Fitting a minibinder to a bacterial DUF6985 protein

A surface that mixes aromatic rings with acidic side chains poses an awkward problem: the rings favor being buried, while the carboxylates are costly to pull away from water. That is the site on offer in a bacterial DUF6985 domain-containing protein, the target of this 74-residue helical minibinder. Every structure and outcome here is computed, and none has been confirmed by experiment.

The target sequence: MYNVEKCQYPEIVTDDFFKYTSKRVSGFAGLQIRDGACGGRSSSKKSDGTVHFCCDKDLETEVFFDVIKWVEQNAQDILDLSLASFEEVYWEMRDLIIESLIDEHPDDVVPSISGYKDLKALCGVVAVHIKGSGTTTKPRFGIEFGCNWEDEHGAGVSFNGLDIIESGYASDAFDFE

The starting binder: VEEELEEFEEEAERLEEAASSADPEDARELKRLARELVRRFEAFAEENGIEPIEARRVRYLIEKLLREVDKRAR

Predicted structure:
């Protein structure tokens, strides 16, 4: 009888192209919950840190889980780096949104911020996309966000370990190698 | 439900393929069609309680489509 190990991961779901699972990542708690199939709708409730993880179907499942664990262990750093990478584009988009608003208060959607950490209240993780081109100690992955300042294209960051490779639209979190 | 998701995937793929060789005038029409596809898909997903993880392939294809039509419409 083997009862030393307890499964920490939810059951993996596989389709024709991808494997995916959900896991609570406490370092991602307090973000928006992004609802809808494309992550374009925000909820008034804050996330408890539960996020969807995804990889290509042919990525080894053990590697997938090892990278998930790595992301959990580094989640606060990943989030801080991601939010910091959005700060400049946030101000640019806020200026454009303010110019286009007629009957709305911009501070309800794109408020003035004191620093990048204030962006935590204005976005949420849609998915974490894990790639096979990294390693389990320096993984290659992307974080897909829904956000208040770009509802059509979202926001996305790709990493090699803790090094940001690209910060841009949501597709920059998954449309790479 | 799976059958409908496959229809969304196919339409997104067709629109992206058309956009990849479109001139700006045609790309602007394809952008309108892409936005309509997104609205239909979001309505379908909401009506059927489809979570993002269940529609990952459709979401992936739609974002690729939107990026391509934006690029070509400029």
């Amino acid at each position: 009888m083997y009862n030393v190990e307890k499964c920490q991961y939810p059951e993996i779901v596989t389709d024709d192209f991808f494997k995916y699972t959900s896991k609570r990542v406490s370092g991602f708690a307090g973000l928006q919950i992004r609802d809808g199939a494309c992550g374009g709708r925000s909820s008034s409730k804050k996330s408890d840190g539960t996020v969807h993880f995804c990889c290509d179907k042919d990525l080894e499942t053990e590697v997938f889980f090892d990278v998930i664990k790595w992301v959990e262990q580094n989640a606060q750093d990943i989030l801080d780096l991601s939010l910091a990478s959005f700060e400049e584009v946030y101000w640019e988009m806020r200026d454009l949104i303010i110019e286009s608003l007629i009957d709305e208060h911009p501070d309800d959607v794109v408020p003035s911020i004191s620093g990048y950490k204030d962006l935590k209240a204005l976005c949420g993780v849609v998915a974490v996309h894990i790639k096979g081109s990294g390693t389990t100690t320096k993984p290659r992955f992307g974080i897909e966000f829904g956000c208040n300042w770009e509802d059509e294209h979202g926001a996305g960051v790709s990493f090699n370990g803790l090094d940001i490779i690209e910060s841009g639209y949501a597709s920059d979190a998954f449309d790479f190698e | 439900v799976e059958e409908e998701l496959e229809e969304f995937e196919e339409e997104a793929e067709r629109l992206e393929e058309a956009a990849s060789s479109a001139d700006p005038e045609d790309a602007r029409e394809l952008k309108r069609l892409a936005r309509e596809l997104v609205r239909r898909f979001e309505a379908f997903a909401e009506e059927n309680g489809i979570e993002p993880i269940e529609a990952r392939r459709v979401r992936y294809l739609i974002e690729k489509l939107l990026r391509e039509v934006d690029k070509r419409a400029r």

Each round edits the current lead, the best design so far. At first that is the starting binder, which has no reliable modelled position on the target.

Would Lys31→Arg, Glu54→Tyr, Arg59→Phe and Asp70→Asn together mature the binder's affinity? No, predicted affinity stays flat. The first edit is in the second helix and the rest are in the third. With no dependable placement before or after, there are no contacts to interpret, and the set is dropped.

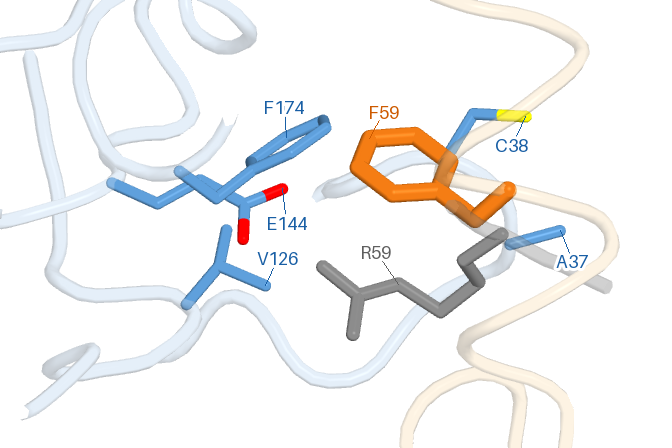
Binder Arg59→Phe near target Ala37, Val126 and Glu144, with the old side chain gray, the new one orange and target residues blue. Here and below, any dashes link polar atoms that lie close in one sampled model; the text follows the consensus of the predictions, so the two can differ.

True or false: with Lys31→Tyr, the binder no longer binds as well as the current lead. True, it is predicted to bind less well. A flexible positive side chain becomes a neutral ring, but the complex is too uncertain to show why that hurts.

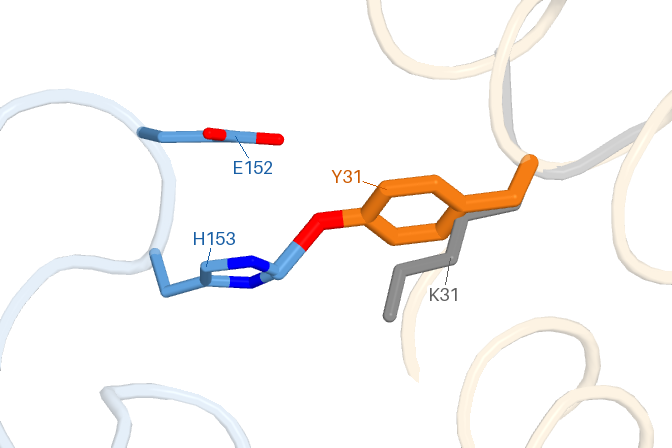
Binder Lys31→Tyr near target Glu152 and His153, with the old binder laid onto the new pose.

If we swap in Arg56→Leu, does the binder hold on any differently? Not really; the predicted hold is about the same. Trading charge for hydrocarbon on the third helix leaves the placement unresolved, and the edit is set aside.

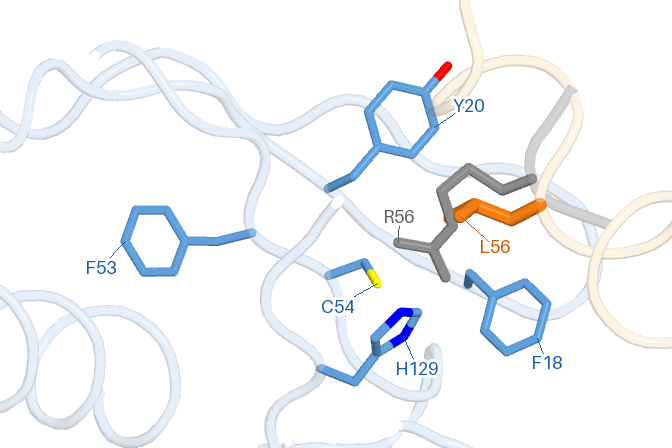
Binder Arg56→Leu near target Phe18, Tyr20 and Cys54.

Does Ile53→Gln count as affinity maturation? No, it erodes predicted affinity. A hydrophobic side chain on the third helix turns polar, though without trustworthy contacts the cause stays open.

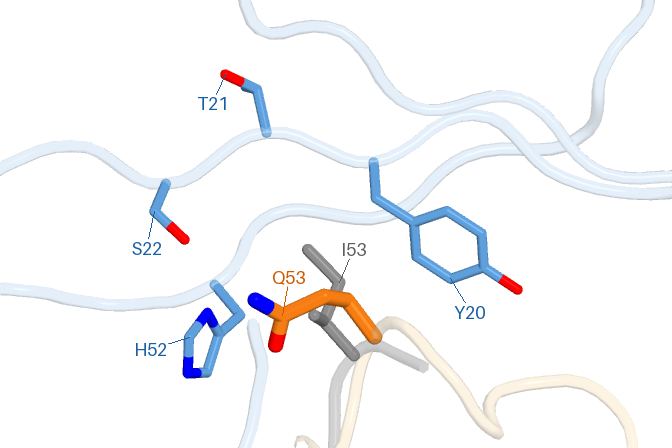
Binder Ile53→Gln near target Tyr20 and His52.

True or false: Glu9→Gln, Pro52→Phe, Arg59→Lys and Arg67→Lys leave the binder weaker. False; it is expected to bind about as well. These edits to the first and third helices still yield no settled complex, so the starting design stays.

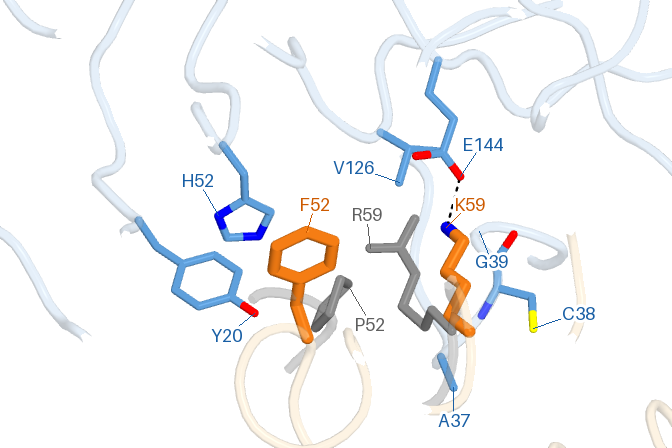
Binder Arg59→Lys and Pro52→Phe near target Tyr20, Ala37, Val126 and Glu144.

With Arg67→Lys alone, does the binder's hold change? Yes, it is predicted to hold on better, and a credible complex appears. Lys67, late in the third helix, lies against the target's Tyr169 and forms a salt bridge with its Asp172. Arginine is positive too, so lysine's smaller tip may simply fit better, although that brought no gain alongside the previous round's other edits. This becomes the current lead.

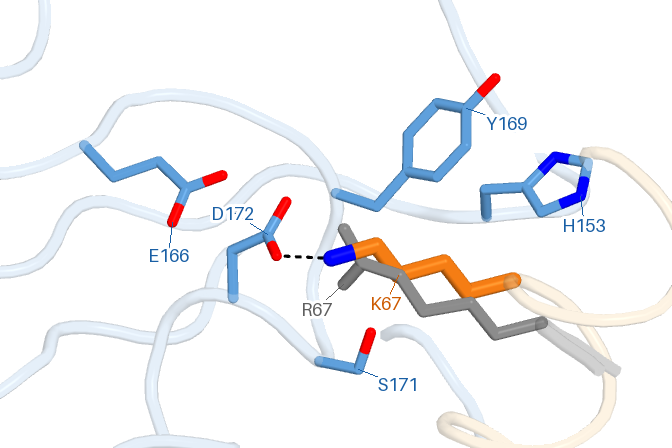
Binder Arg67→Lys near target Tyr169, Ser171 and Asp172.

Would Arg56→Leu mature affinity in this new background? No, predicted affinity falls. The binder's Arg56 rests on the target's Tyr20 and Cys54, and with leucine the placement becomes uncertain again. The same edit was neutral earlier, so its effect seems to depend on the rest of the binder.

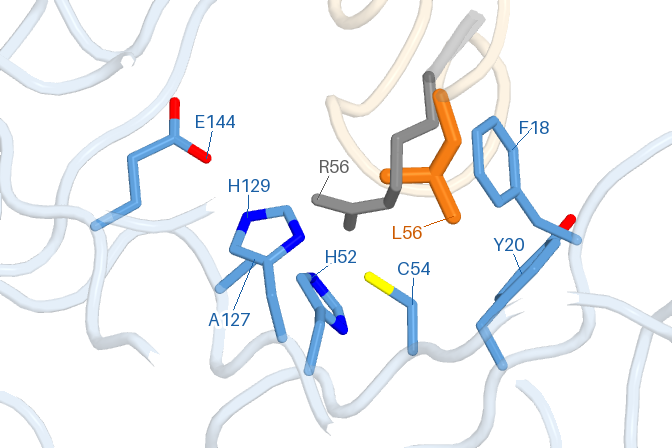
Binder Arg56→Leu near target Tyr20, Cys54 and Glu144.

True or false: with Glu63→Met, Lys64→Tyr and Asp70→Asn, the binder falls behind the current lead. True, modelled binding is weaker, and the complex loses its definition. In the lead, Glu63 hydrogen-bonds to the backbone of target Cys38, Lys64 pairs with target Asp175, and Asp70 hydrogen-bonds to target Tyr169. All these polar links are disturbed at once, so no single edit can be blamed.

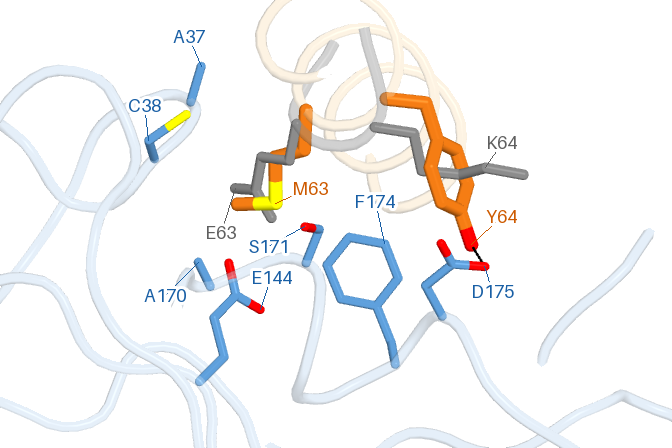
Binder Glu63→Met and Lys64→Tyr near target Cys38, Phe174 and Asp175.

If we swap in Lys64→Arg, is the hold any different? Yes, it is predicted to loosen. The binder's Lys64 lies along the target's Phe174 as well as pairing with its Asp175. Arginine keeps the charge, yet no reliable placement survives, suggesting that shape matters here.

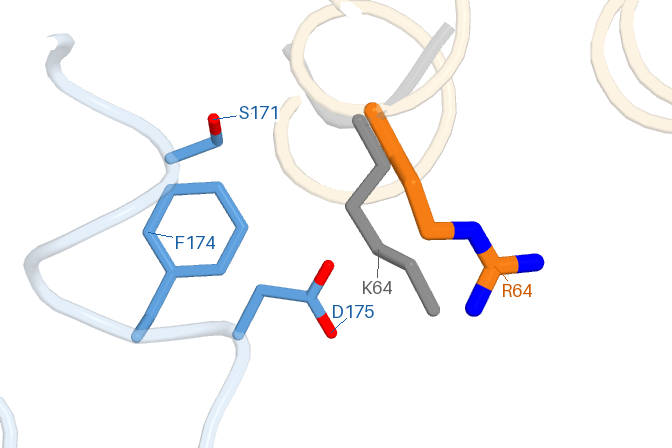
Binder Lys64→Arg near target Phe174 and Asp175.

Is Lys64→Asn an affinity-maturing edit? No, predicted affinity drops sharply, and the binder again has no firm position. Short, polar asparagine lacks both the charge that met target Asp175 and the hydrocarbon stretch that covered target Phe174. Either loss could matter. Lysine stays.

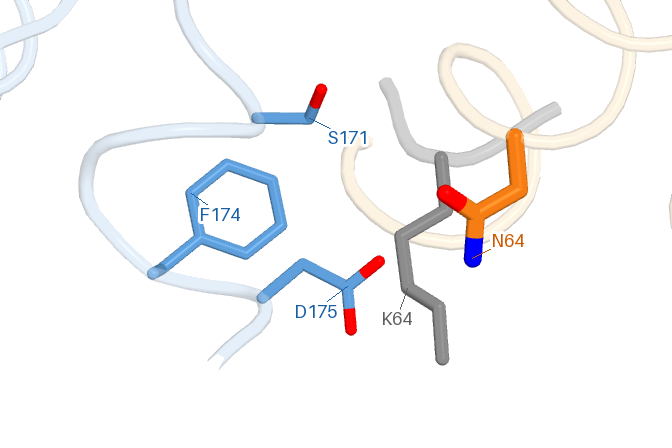
Binder Lys64→Asn near target Ser171, Phe174 and Asp175.

True or false: Arg59→Tyr weakens binding. False; predicted binding is far better. Arg59 touched the target's Gly36 and paired with its Glu144. Tyr59 covers both Gly36 and Ala37 in that target loop, while the binder's Arg56 leaves target Cys54 and takes over the salt bridge. A flat ring plausibly suits these small residues once the binder is seated, since phenylalanine here brought no gain as part of a set on the unplaced starting design. The tyrosine variant is now the current lead.

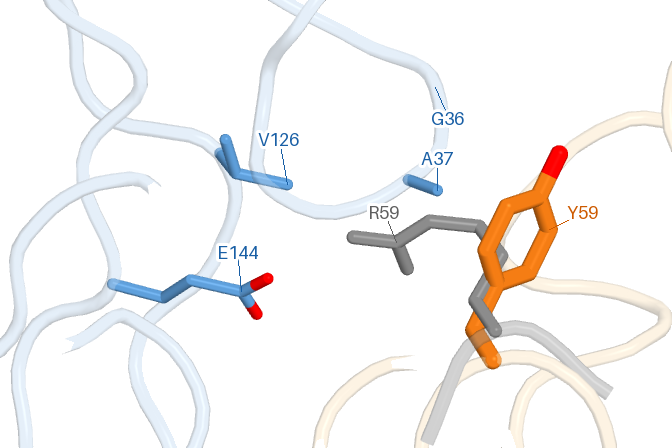
Binder Arg59→Tyr near target Gly36, Ala37 and Glu144.

Do Arg56→Asn, Arg57→Lys, Ile62→Gln and Arg74→Glu alter the binder's hold? Yes, the predicted hold is much weaker. Position 56 gives up the target's Phe18 and Glu144 for contact with its Tyr20. Gln62 only grazes target Ala37, as isoleucine did, and Glu74 loses a faint touch on target Tyr169. The binder's Glu42 and Tyr60 also lose hydrogen bonds, to target Ala37 and His129. New salt bridges, from Lys57 to target Asp16 and Lys67 to target Asp175, evidently do not compensate.

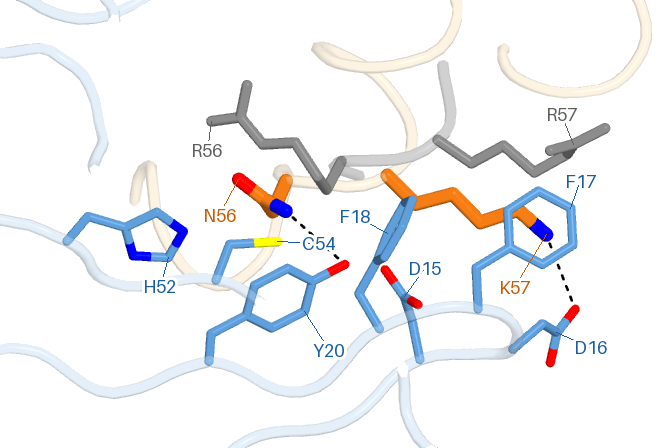
Binder Arg56→Asn and Arg57→Lys near target Asp15, Asp16, Phe18 and Tyr20.

Would Glu7→Ala, Ile53→Phe, Arg56→Leu and Lys64→Ile mature affinity? Yes, predicted affinity improves, and all four are carried forward. Position 7 makes no lasting target contact either way. Phe53 stays on the target's Tyr20 but leaves its His52. Leu56 remains against target Phe18 and Ile64 against target Phe174 and Asp175, each without its predecessor's salt bridge. Elsewhere, the binder's Arg35 reaches target Glu152, while its Tyr60 leaves target His129.

No one edit can claim the gain, but positive charge is clearly optional at 56 and 64 in this setting. Covering the target's rings may matter more, even though Leu56 did not help in earlier backgrounds.

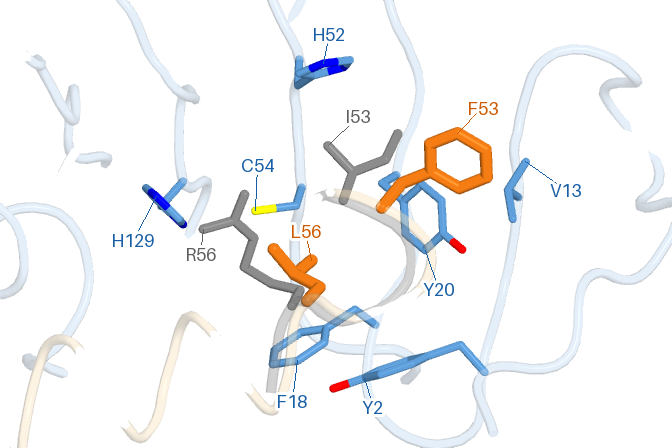
Binder Arg56→Leu and Ile53→Phe near target Phe18, Tyr20 and His52.

True or false: with Val38→Ile, Ala55→Ile, Arg57→Met and Tyr60→Asp, the binder binds less well. True, and the predicted loss is large. Ile38 sits more fully on target Ala37, Ile55 makes no lasting contact, and Met57 adds target Phe18 to its contact with Phe17. Tyr60 had spanned the target's Phe18 and Phe174, whereas Asp60 keeps only Phe174 and puts a negative charge near target Glu144. That repulsion is a likely culprit, though the binder's Leu56 also slips off Phe18. The set is discarded.

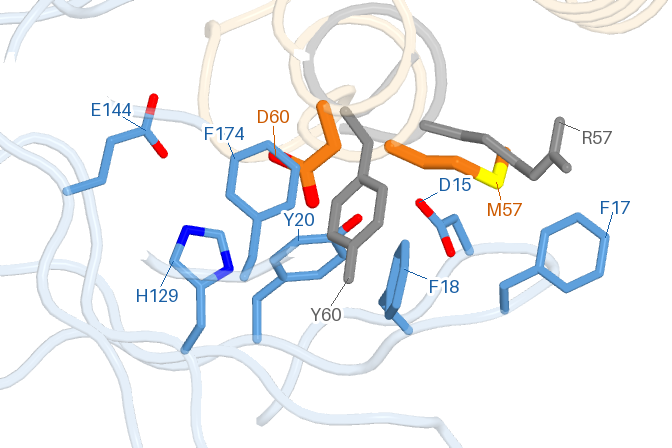
Binder Arg57→Met and Tyr60→Asp near target Phe17, Phe18, Glu144 and Phe174.

If we swap in Ala55→Arg, Leu56→Tyr and Arg57→Gln, does the grip change? Yes, it is predicted to weaken greatly. Arg55 finds no stable partner where alanine brushed target Tyr2. Tyr56 trades the target's Phe18 for its Tyr20 and Cys54, Gln57 touches its Phe17 and Phe18, and the binder's Ile62 leaves target Ala37. The bulkier ring at 56 may shift the helix, but these edits cannot be separated.

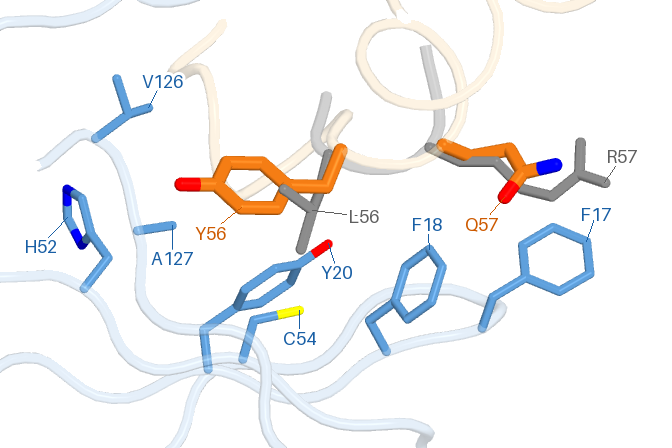
Binder Leu56→Tyr and Arg57→Gln near target Phe17, Phe18, Tyr20 and Cys54.

Could Glu63→Asp be called affinity-maturing? No, it erodes predicted affinity severely. Aspartate keeps the hydrogen bond to the backbone of target Cys38, the contact with target Phe174 and the uncomfortable proximity to target Glu144. But it no longer touches target Ala37, and the binder's Ile62 and Arg35 lose their contacts with target Ala37 and Glu152. Being one carbon shorter, it may make that hydrogen bond only by pulling the binder out of position.

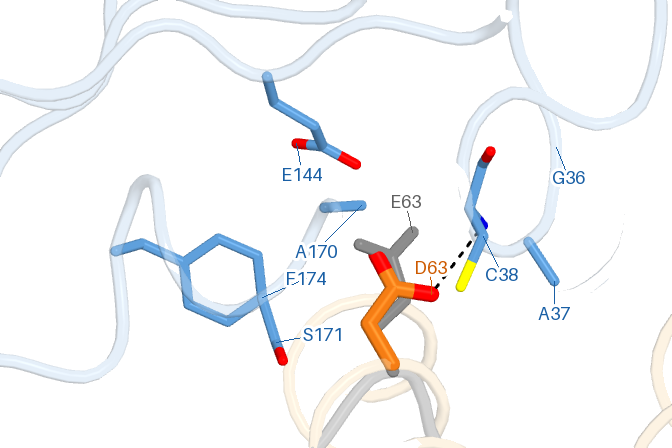
Binder Glu63→Asp near target Ala37, Cys38, Glu144 and Phe174.

True or false: Pro52→Tyr, Tyr60→Met and Lys71→Val leave the binder behind the current lead. False; it is predicted to bind better, and the edits are kept. Proline had no lasting contact, but Tyr52 rests on the target's Val126 and hydrogen-bonds to its Glu144. Met60 spans target Phe18 and Phe174 as tyrosine did, and position 71 stays clear of the target. The binder's Phe53 also gains target His52, Cys54 and Ala127. The new tyrosine is an appealing explanation, but it was not tested alone.

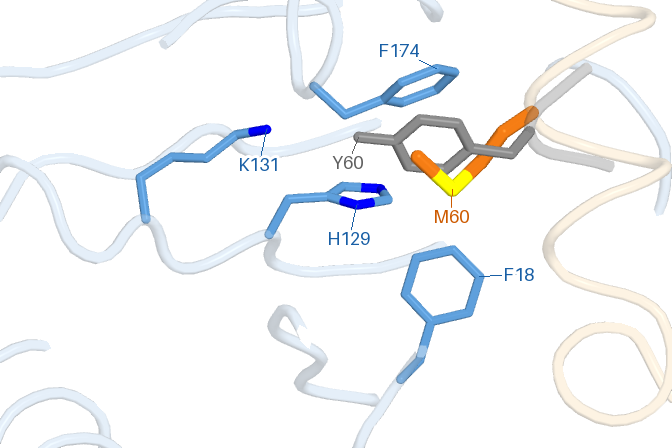
Binder Tyr60→Met near target Phe18, His129 and Phe174.

That design is the best overall, with a confidently modelled interface and far better predicted binding than the start: VEEELEAFEEEAERLEEAASSADPEDARELKRLARELVRRFEAFAEENGIEYFEALRVYMLIEILLKEVDVRAR

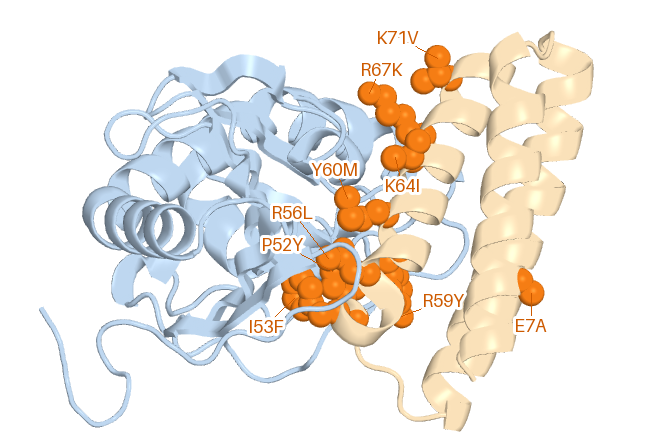
The final complex, with the target pale blue, the binder pale orange and side chains that differ from the start as orange spheres.

The predictions favor a third helix that lays largely uncharged side chains across this target. Binder Tyr59 covers the target's Gly36 and Ala37, and is the strongest single gain. Phe53 sits among the target's Tyr20, His52, Cys54 and Ala127, while Leu56, Met60 and Ile64 supply hydrocarbon for its Phe18 and Phe174. Tyr52 offers a ring to target Val126 and a hydroxyl to target Glu144. Those five arrived in groups, so their individual worth is less certain.

The favored polar contacts appear to depend on fit: lysine at 67 for target Asp172, and full-length glutamate at 63 for the target's Cys38 backbone. Around them, binder Arg35 pairs with target Glu152, Glu42 bonds to the backbone of target Ala37, and Asp70 and Arg74 bond to target Tyr169. The predictions argue against aspartate at 63, arginine or asparagine at 64 and, more tentatively, an acid at 60 or asparagine or tyrosine at 56. Even on this acidic surface, they do not reward salt bridges at the expense of a close fit.